The binder covers a patch of strands and neighbouring loops on MreC, a cell shape-determining protein from an Actinomycetes bacterium. The surface mixes aromatic and aliphatic side chains with glycine backbone, glutamines and aspartates.

The target sequence, possibly a single domain of the protein: MRENQGLTFAPGIPSVAAEVVAASPGNFEDTIAINRGTKDGVSIGMPVVSGEGVIGRISGVARSRSTIRLITDPDSGIGVRFSLTNTFAVAQGRSGSNLMRVDFVAPDTTVKKGELIVTSGLQNAAYPSGLPVGKVASIDRSVANLDQTIYATPLVDLRRIEFVRVLLWTGTGSAG

The starting 75-residue minibinder: SPIPPRLETMAQIIAHRLQSAAALERLRRIIRELQRQGVSDDEIARRLKRMNAKAEEYGPALAGNDEFFRRLLRP

This is the structural model for those sequences.
């Protein structure tokens, strides 16, 4: 019997286990390649997780290999919500950093350091709702602008990934 | 060209607050127009952030408010 270990936060979603075969050390290009491709049911846009949470989405596929755009990539803009208030936000990656900037937060939202952020599941969601993404690492409130600058650390150490699971999730599909 | 994921996600949040699928399509059209005019993604995001604050405050009442959407066209 094959165990679907490490997916306690995504019950009922089929997945394919994969190994990392290449990672980009420079942080300027594709970041992670895995040993699964179209022959294994992998398609562009599918979410990728490890045992602790979301790491990214499939950005390219070949027959036996795929590439993953990580949530720390500057071109990533993952919809999240704060677990304590369910307030929506956008987590954007930053090159050369394990921090994501969490932006688009309503000005009066109470946010706590250490608070979990999860995928939002909004319209045409690239991710199922409620997948763990990261924790609030710092909050910098600008008095002049009445704004909050929030940084979060991914739950997964993205520099040390060896094994992942590709969620075979085609939930709402893309409208677009 | 496709709307960058960050800007698309921002538009989705605003449309959710306005409870309006039509608002999402209107925001997408304006974002594409701004891109065509050469407005940077960061500037578009800044404008969307200001709109989000208004959408949070006034909610669905803004869904049909033309001036609200026209502000996205201005710095």
């Amino acid at each position: 019997m094959r165990e679907n270990q490490g997916l306690t936060f995504a019950p009922g979603i089929p997945s394919v286990a994969a190994e990392v075969v290449a990672a980009s050390p420079g942080n300027f290009e594709d970041t992670i390649a895995i040993n699964r491709g179209t022959k294994d049911g992998v398609s562009i846009g599918m979410p990728v997780v490890s045992g602790e949470g979301v790491i990214g989405r499939i950005s390219g596929v070949a027959r036996s290999r795929s590439t993953i755009r990580l949530i720390t990539d500057p071109d990533s803009g993952i919809g999240v919500r704060f677990s304590l208030t369910n307030t929506f936000a956008v987590a954007q990656g930053r090159s050369g950093s394990n921090l994501m900037r969490v932006d688009f937060v309503a000005p009066d939202t109470t946010v706590k350091k250490g608070e979990l952020i999860v995928t939002s599941g909004l319209q045409n969601a690239a991710y199922p709702s409620g997948l763990p993404v990261g924790k609030v690492a710092s909050i910098d409130r600008s008095v002049a602008n009445l704004d909050q600058t929030i940084y979060a650390t991914p739950l997964v150490d993205l520099r040390r990934i060896e094994f992942v699971r590709v969620l075979l999730w085609t939930g709402t599909g893309s409208a677009g | 060209s496709p709307i960058p994921p960050r800007l698309e996600t921002m538009a989705q949040i605003i449309a959710h607050r306005l409870q309006s699928a039509a608002a999402l399509e209107r925001l997408r059209r304006i974002i594409r127009e701004l891109q065509r005019q050469g407005v940077s993604d960061d500037e578009i995001a800044r404008r969307l952030k200001r709109m989000n604050a208004k959408a949070e405050e006034y909610g669905p009442a803004l869904a049909g408010n033309d001036e609200f959407f026209r502000r996205l066209l201005r710095p």

Nothing here was tested at the bench: all structures and effects on binding are model predictions.

The binder's first helix lies across the target's Phe88, Val90 and Gln92, and both its first and third helices touch the target's Phe104. Each design mutates the incumbent, the best binder so far, and is compared with it.

Arg6Glu is predicted to destabilize the complex severely. In the first helix, Arg6 rests against the target's Gln92 and hydrogen-bonds to it, whereas the glutamate variant has no reliable placement. A negative charge may be unwelcome on this aspartate-bearing surface.

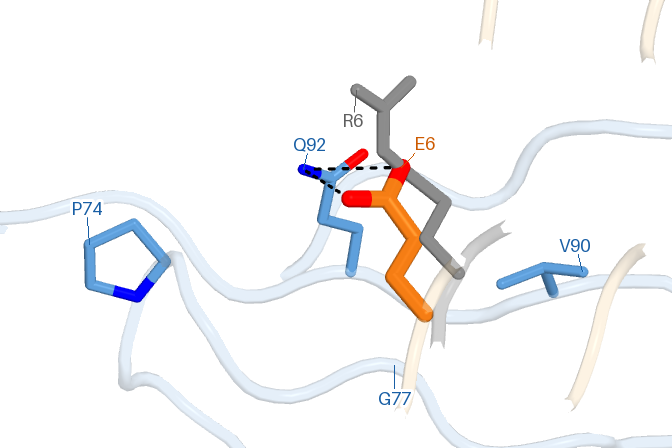
Arg6Glu near the target's Val90 and Gln92, with the old side chain gray, the new one orange and target residues blue. These views use one predicted model apiece and draw its polar contacts as dashes; the text follows the consensus of the predictions, so the two can differ.

With His16Met and Leu24Lys, predicted binding is greatly reduced. His16 lies against the target's Phe88 and Leu122, while Leu24, in the second helix, only grazes its Gln123. The variant's position is uncertain, and neither mutation can be singled out.

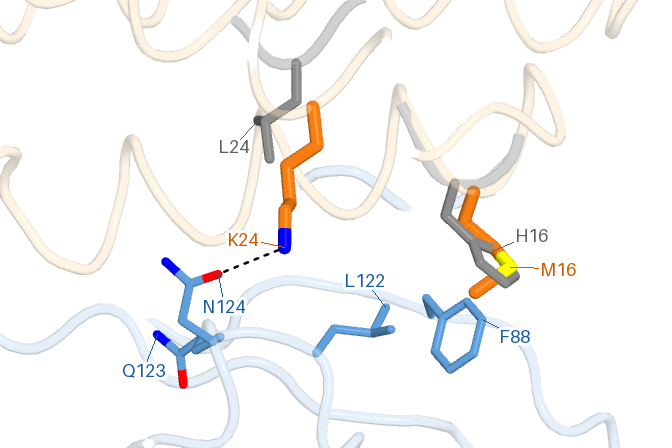
His16Met and Leu24Lys with the target's Phe88, Leu122 and Gln123.

Arg6His with Lys49Leu scores below the incumbent and cannot be docked with confidence. Lys49, in the third helix, forms salt bridges to the target's Asp103 and Asp147 and leans on its Phe104. Leucine cannot pair with those charges, a plausible cost, though position 6 changes too.

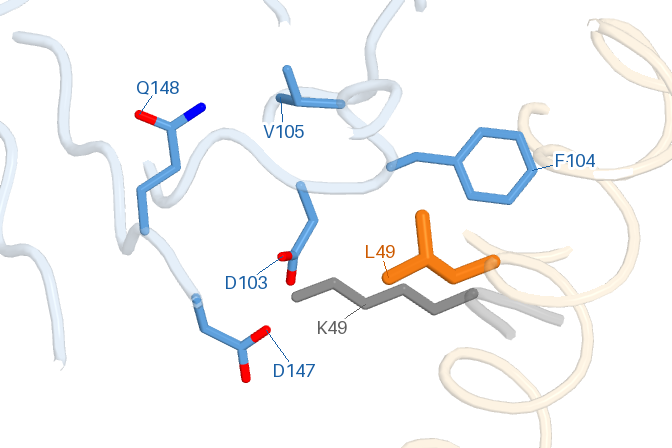
Lys49Leu beside the target's Asp103, Phe104 and Asp147.

Arg6Tyr and Lys49Arg leave predicted binding essentially unchanged. Tyr6 touches the target's Gln92 without the hydrogen bond. Arg49 retains the Asp103 salt bridge and Phe104 contact, but loses Asp147 and approaches the target's similarly charged Arg101. Another cation appears acceptable here, and the starting design stays.

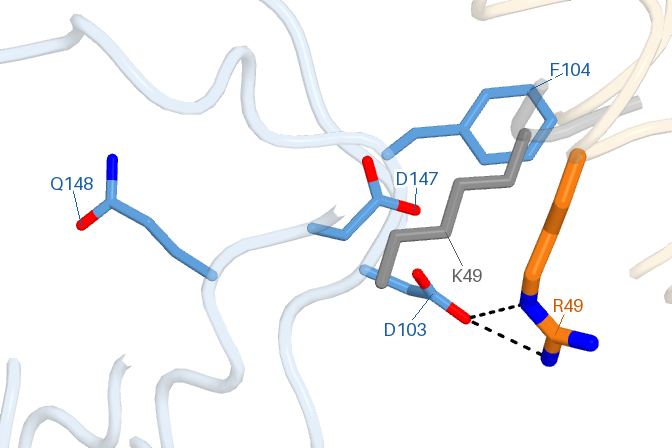
Lys49Arg among the target's Asp103, Phe104 and Asp147.

Together, His16Phe and Asn52Val are predicted to weaken binding sharply. They replace polar residues that meet the target's Phe88 and Leu122, and its Phe104, respectively. No trustworthy arrangement emerges, so added hydrophobicity alone seems insufficient.

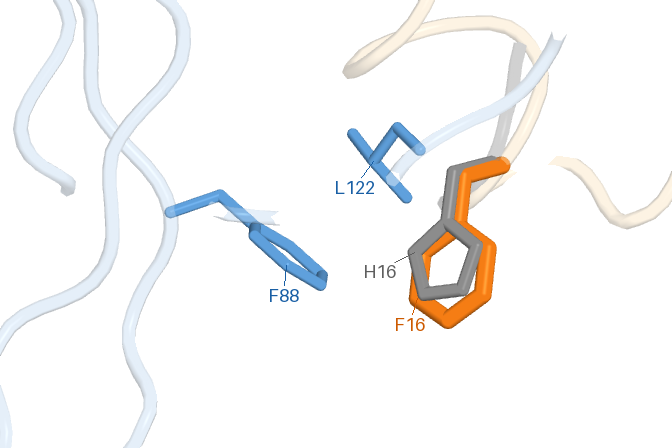
His16Phe by the target's Phe88 and Leu122, with the variant overlaid on the earlier pose.

His16Asn with Leu48Phe scores about level with the incumbent, which is retained. Asn16 keeps contact with the target's Leu122 but not Phe88, and Phe48 meets its Phe104 as leucine did. Both mutations may be tolerated, or their effects may cancel.

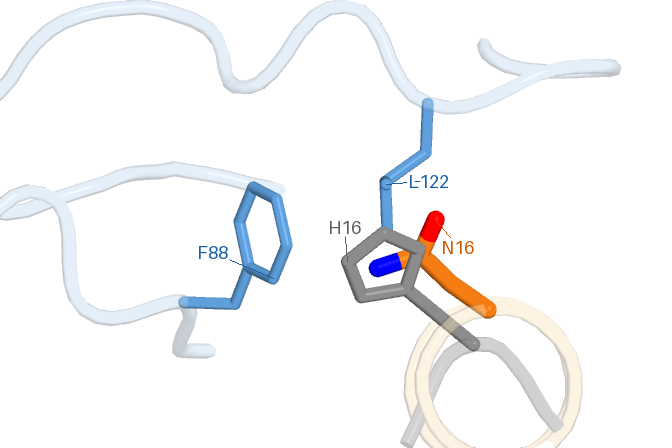
His16Asn next to the target's Phe88 and Leu122.

Met10Val and Glu56Asp reduce predicted binding and leave the binder's placement in doubt. Met10 reaches the target's Phe104 from the first helix, and Glu56 its Ala106 from the third. Both replacements are shorter, so either might fall short of its partner.

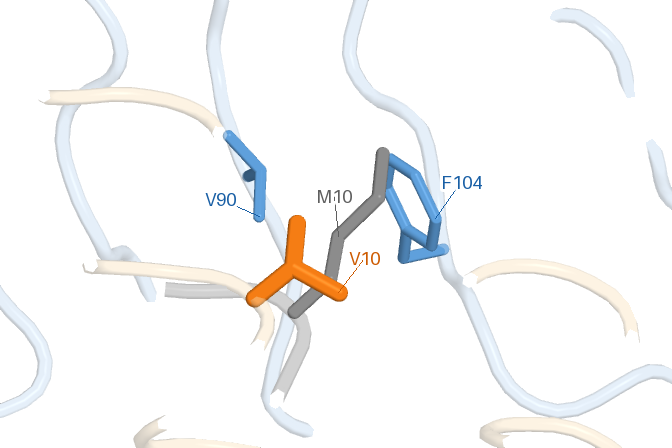
Met10Val with the target's Val90 and Phe104.

The pairing of Pro5His and Met10Lys is predicted to destabilize the complex. Pro5 only brushed the target's Asp75 and Gly77, while Met10 lay on its Phe104. The binder now sits differently, and neither new residue makes lasting contact. A charge may be a poor substitute for methionine's nonpolar tip.

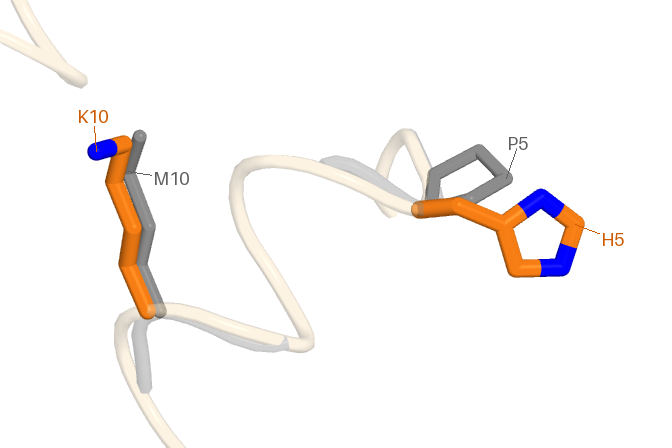
Met10Lys and Pro5His, with the old binder overlaid on the new pose and no target residue near enough to draw.

Pro5Lys with Lys49Met scores far below the incumbent, with no dependable binding geometry. Methionine resembles lysine in reach but cannot form salt bridges with the target's aspartates. That again suggests a need for charge at position 49, although replacing the peripheral proline may contribute.

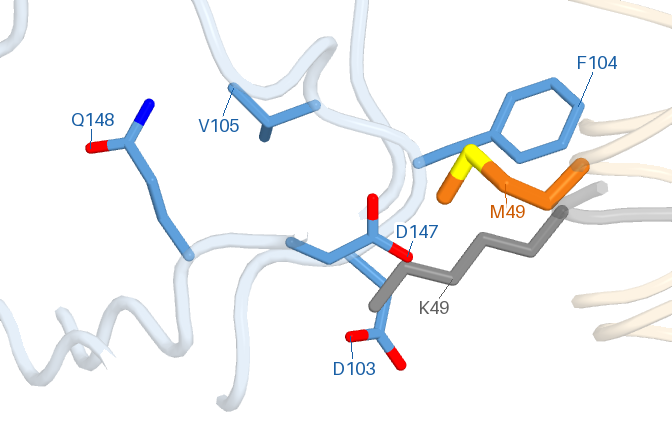
Lys49Met facing the target's Asp103, Phe104 and Asp147.

Arg6Ala and Thr9Ile are predicted to strengthen binding. Thr9 touched the target's Val90 and hydrogen-bonded to its Gly77 backbone. Isoleucine gives up that bond but spreads over Gly77, Ile78, Gly79, Val90 and Gln123, while Ala6 merely skims Val90 and Gln92. Elsewhere, the binder's Lys49 settles against the target's Asp147, and Glu56 leaves Ala106.

Glycines leave a strand's backbone exposed, so a branched nonpolar side chain can lie close to it. This probably outweighs the lost hydrogen bonds, though neither mutation is tested alone. Both carry forward in the new incumbent.

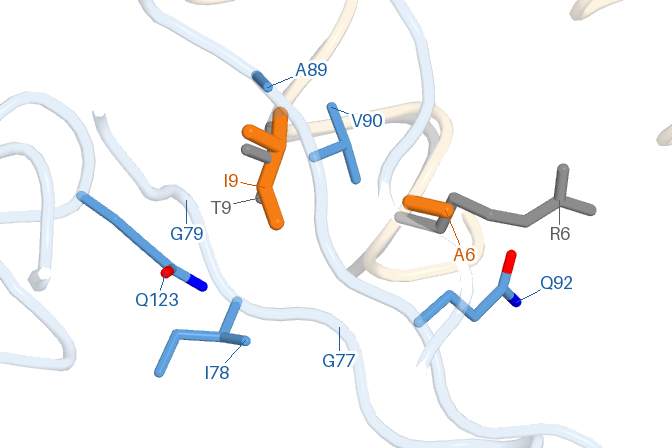
Thr9Ile and Arg6Ala over the target's Gly77, Ile78, Gly79, Val90 and Gln92.

Predicted binding falls steeply with Met10Phe and His16Val. A rigid ring replaces the flexible chain beside the target's Phe104, and a short branched group replaces the ring on its Phe88 and Leu122. Either could fit badly, but the modelled complex is too uncertain to tell.

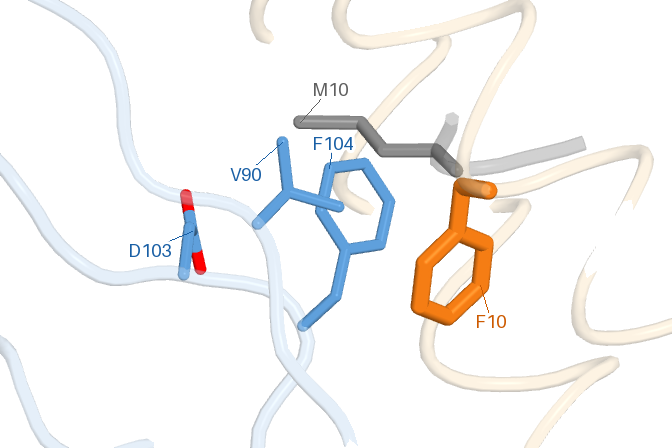
Met10Phe near the target's Val90, Asp103 and Phe104.

Met10Gln with His16Lys is predicted to weaken binding greatly, and yields no convincing placement. The same nonpolar target residues must now accommodate an amide and a charge, which may be costly to take out of water.

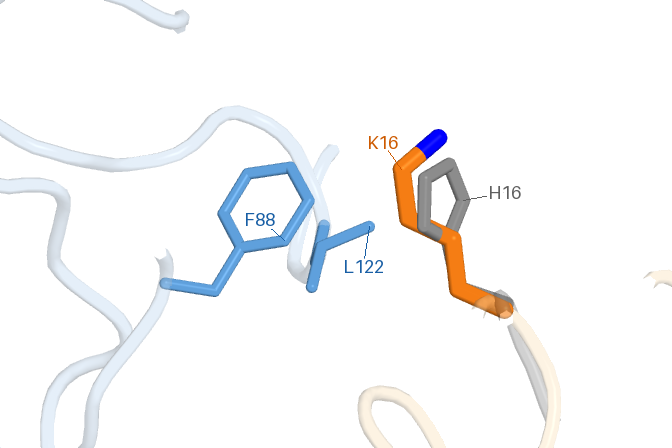
His16Lys with the target's Phe88 and Leu122.

Pro5Ser and Ile13Gly give a design that scores well below the incumbent and lacks a credible pose. Pro5 now rests on the target's Gly77, and Ile13 sits among its Phe88, Ala89 and Phe104. Glycine would empty that central site and could loosen the first helix.

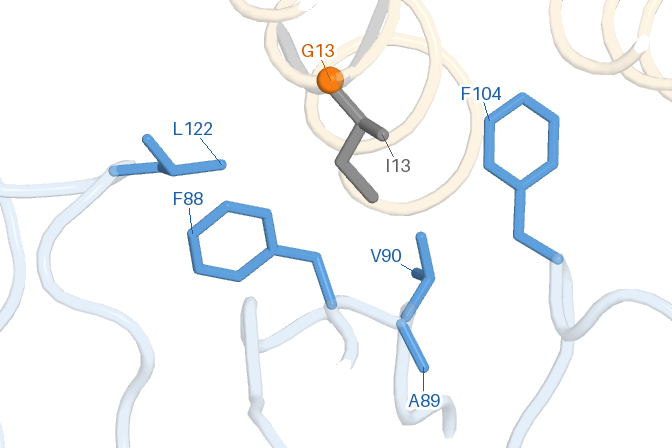
Ile13Gly amid the target's Phe88, Ala89 and Phe104, with the variant superimposed on the earlier pose.

Ile13Asn plus Ala53Ser is predicted to destabilize the complex strongly, leaving its geometry unresolved. Ala53, in the third helix, has no consistent target contact, so suspicion falls on position 13. Asparagine, like glycine, probably lacks the nonpolar bulk that the target's phenylalanines favor.

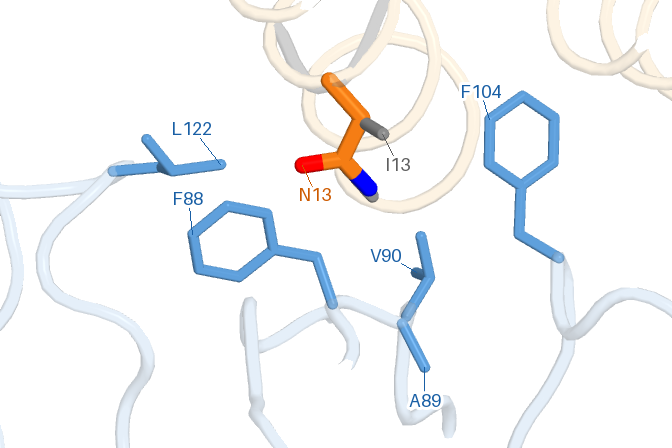
Ile13Asn with the target's Phe88, Ala89 and Phe104, the variant set onto the earlier pose.

Asn52Tyr improves predicted binding and joins the incumbent. Both residues contact the target's Phe104, but an aromatic ring plausibly covers it better than a small amide. Meanwhile, the binder's Lys49 no longer presses on the target's Asp147, and Glu56 is no longer close to the like charge of its Asp108. Here the gain belongs to a single mutation.

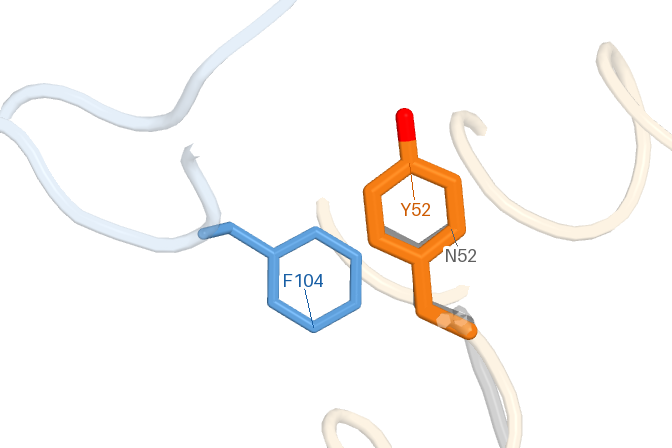
Asn52Tyr against the target's Phe104.

Ile14Leu and Glu56Asn are predicted to stabilize the complex, and both are kept. In the first helix, Leu14 makes only glancing contact with the target's Phe104, where isoleucine sat more firmly. Asn56 meets the target's Pro107, whereas glutamate had no stable partner. That contact and the removal of an acid near an acidic loop may explain the gain, but the two mutations cannot be separated.

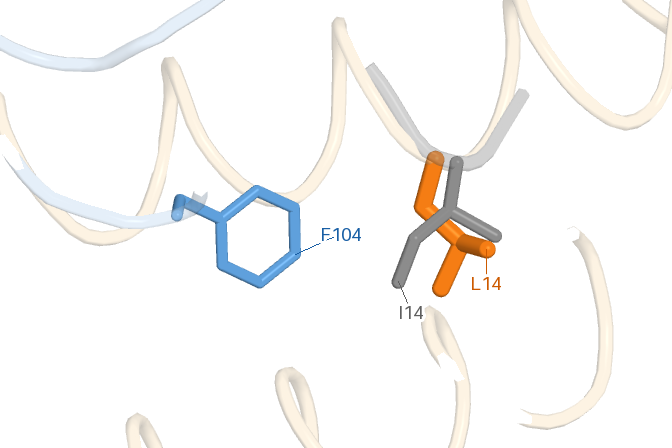
Ile14Leu alongside the target's Phe104.

With Ile9Gln and Lys49Tyr, predicted binding is much reduced and the binder's position is unreliable. Glutamine brings a polar group to the target's Gly77–Gly79 strand and Val90, and tyrosine cannot keep the salt bridge to its Asp103. Either loss could account for the result.

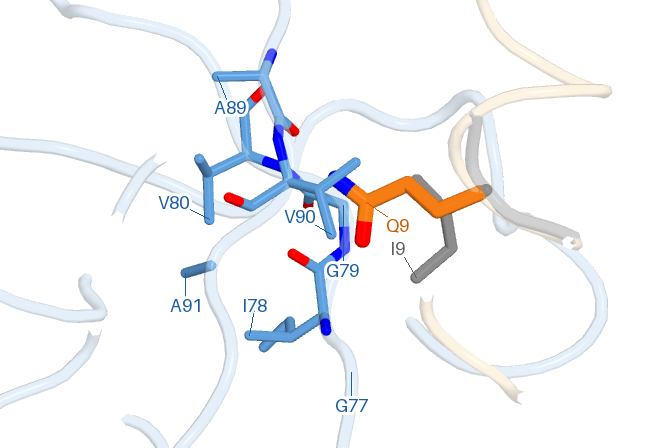
Ile9Gln by the target's Gly77, Ile78, Gly79 and Val90, with the variant mapped onto the earlier pose.

His16Trp with Tyr52Trp scores below the incumbent. Trp52 keeps tyrosine's contacts with the target's Phe104 and Ala106, adds Val105, and hydrogen-bonds to the backbone of Phe104 and Val105. Trp16, however, touches Phe88 without Leu122, and the binder's Ile9 loses the target's Gln123. Losses along the first helix may outweigh the new bonds.

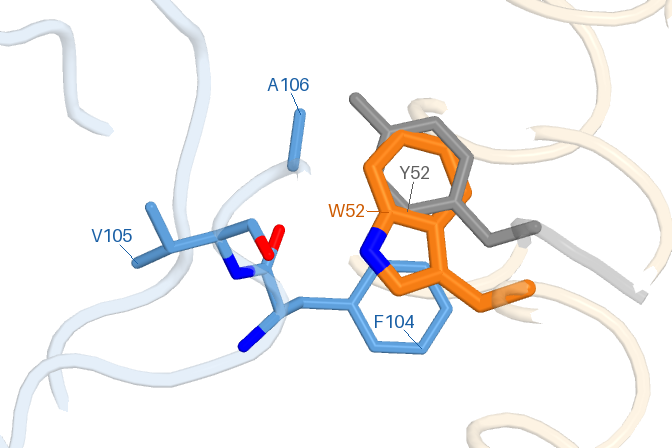
Tyr52Trp along the target's Phe104, Val105 and Ala106.

The best design overall carries Arg6Ala, Thr9Ile, Ile14Leu, Asn52Tyr and Glu56Asn. It scores far above the starting design, and its interface is predicted with confidence.

Its sequence: SPIPPALEIMAQILAHRLQSAAALERLRRIIRELQRQGVSDDEIARRLKRMYAKANEYGPALAGNDEFFRRLLRP

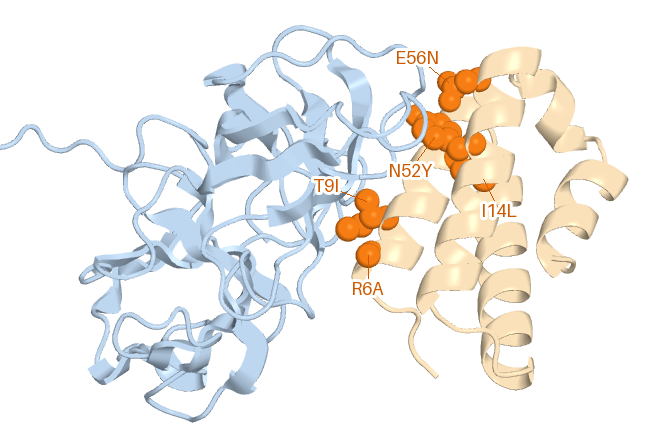
The whole final complex, with the target pale blue, the binder pale orange and side chains that differ from the start as orange spheres.

For this target, the predictions favor a largely nonpolar binding face. The binder's Ile9 covers the target's Gly77–Gly79 strand and Val90, and Ile13 fills the space by Phe88, Ala89 and Phe104. The target's Phe104 is the hub, also meeting the binder's flexible Met10, its Leu48 and the aromatic Tyr52. Around this core, the models prefer a cation at binder position 49 for the target's Asp103, histidine or perhaps asparagine at 16 by Leu122, and a neutral amide at 56 by Pro107. Position 6 can be small and need not hydrogen-bond.

The predictions argue against an acid at binder position 6, an uncharged residue at 49, a small or polar one at 13, and replacing Met10 or putting hydrophobic or charged side chains at 16. Apart from the acid at 6, these warnings rest on paired mutations and are correspondingly less certain.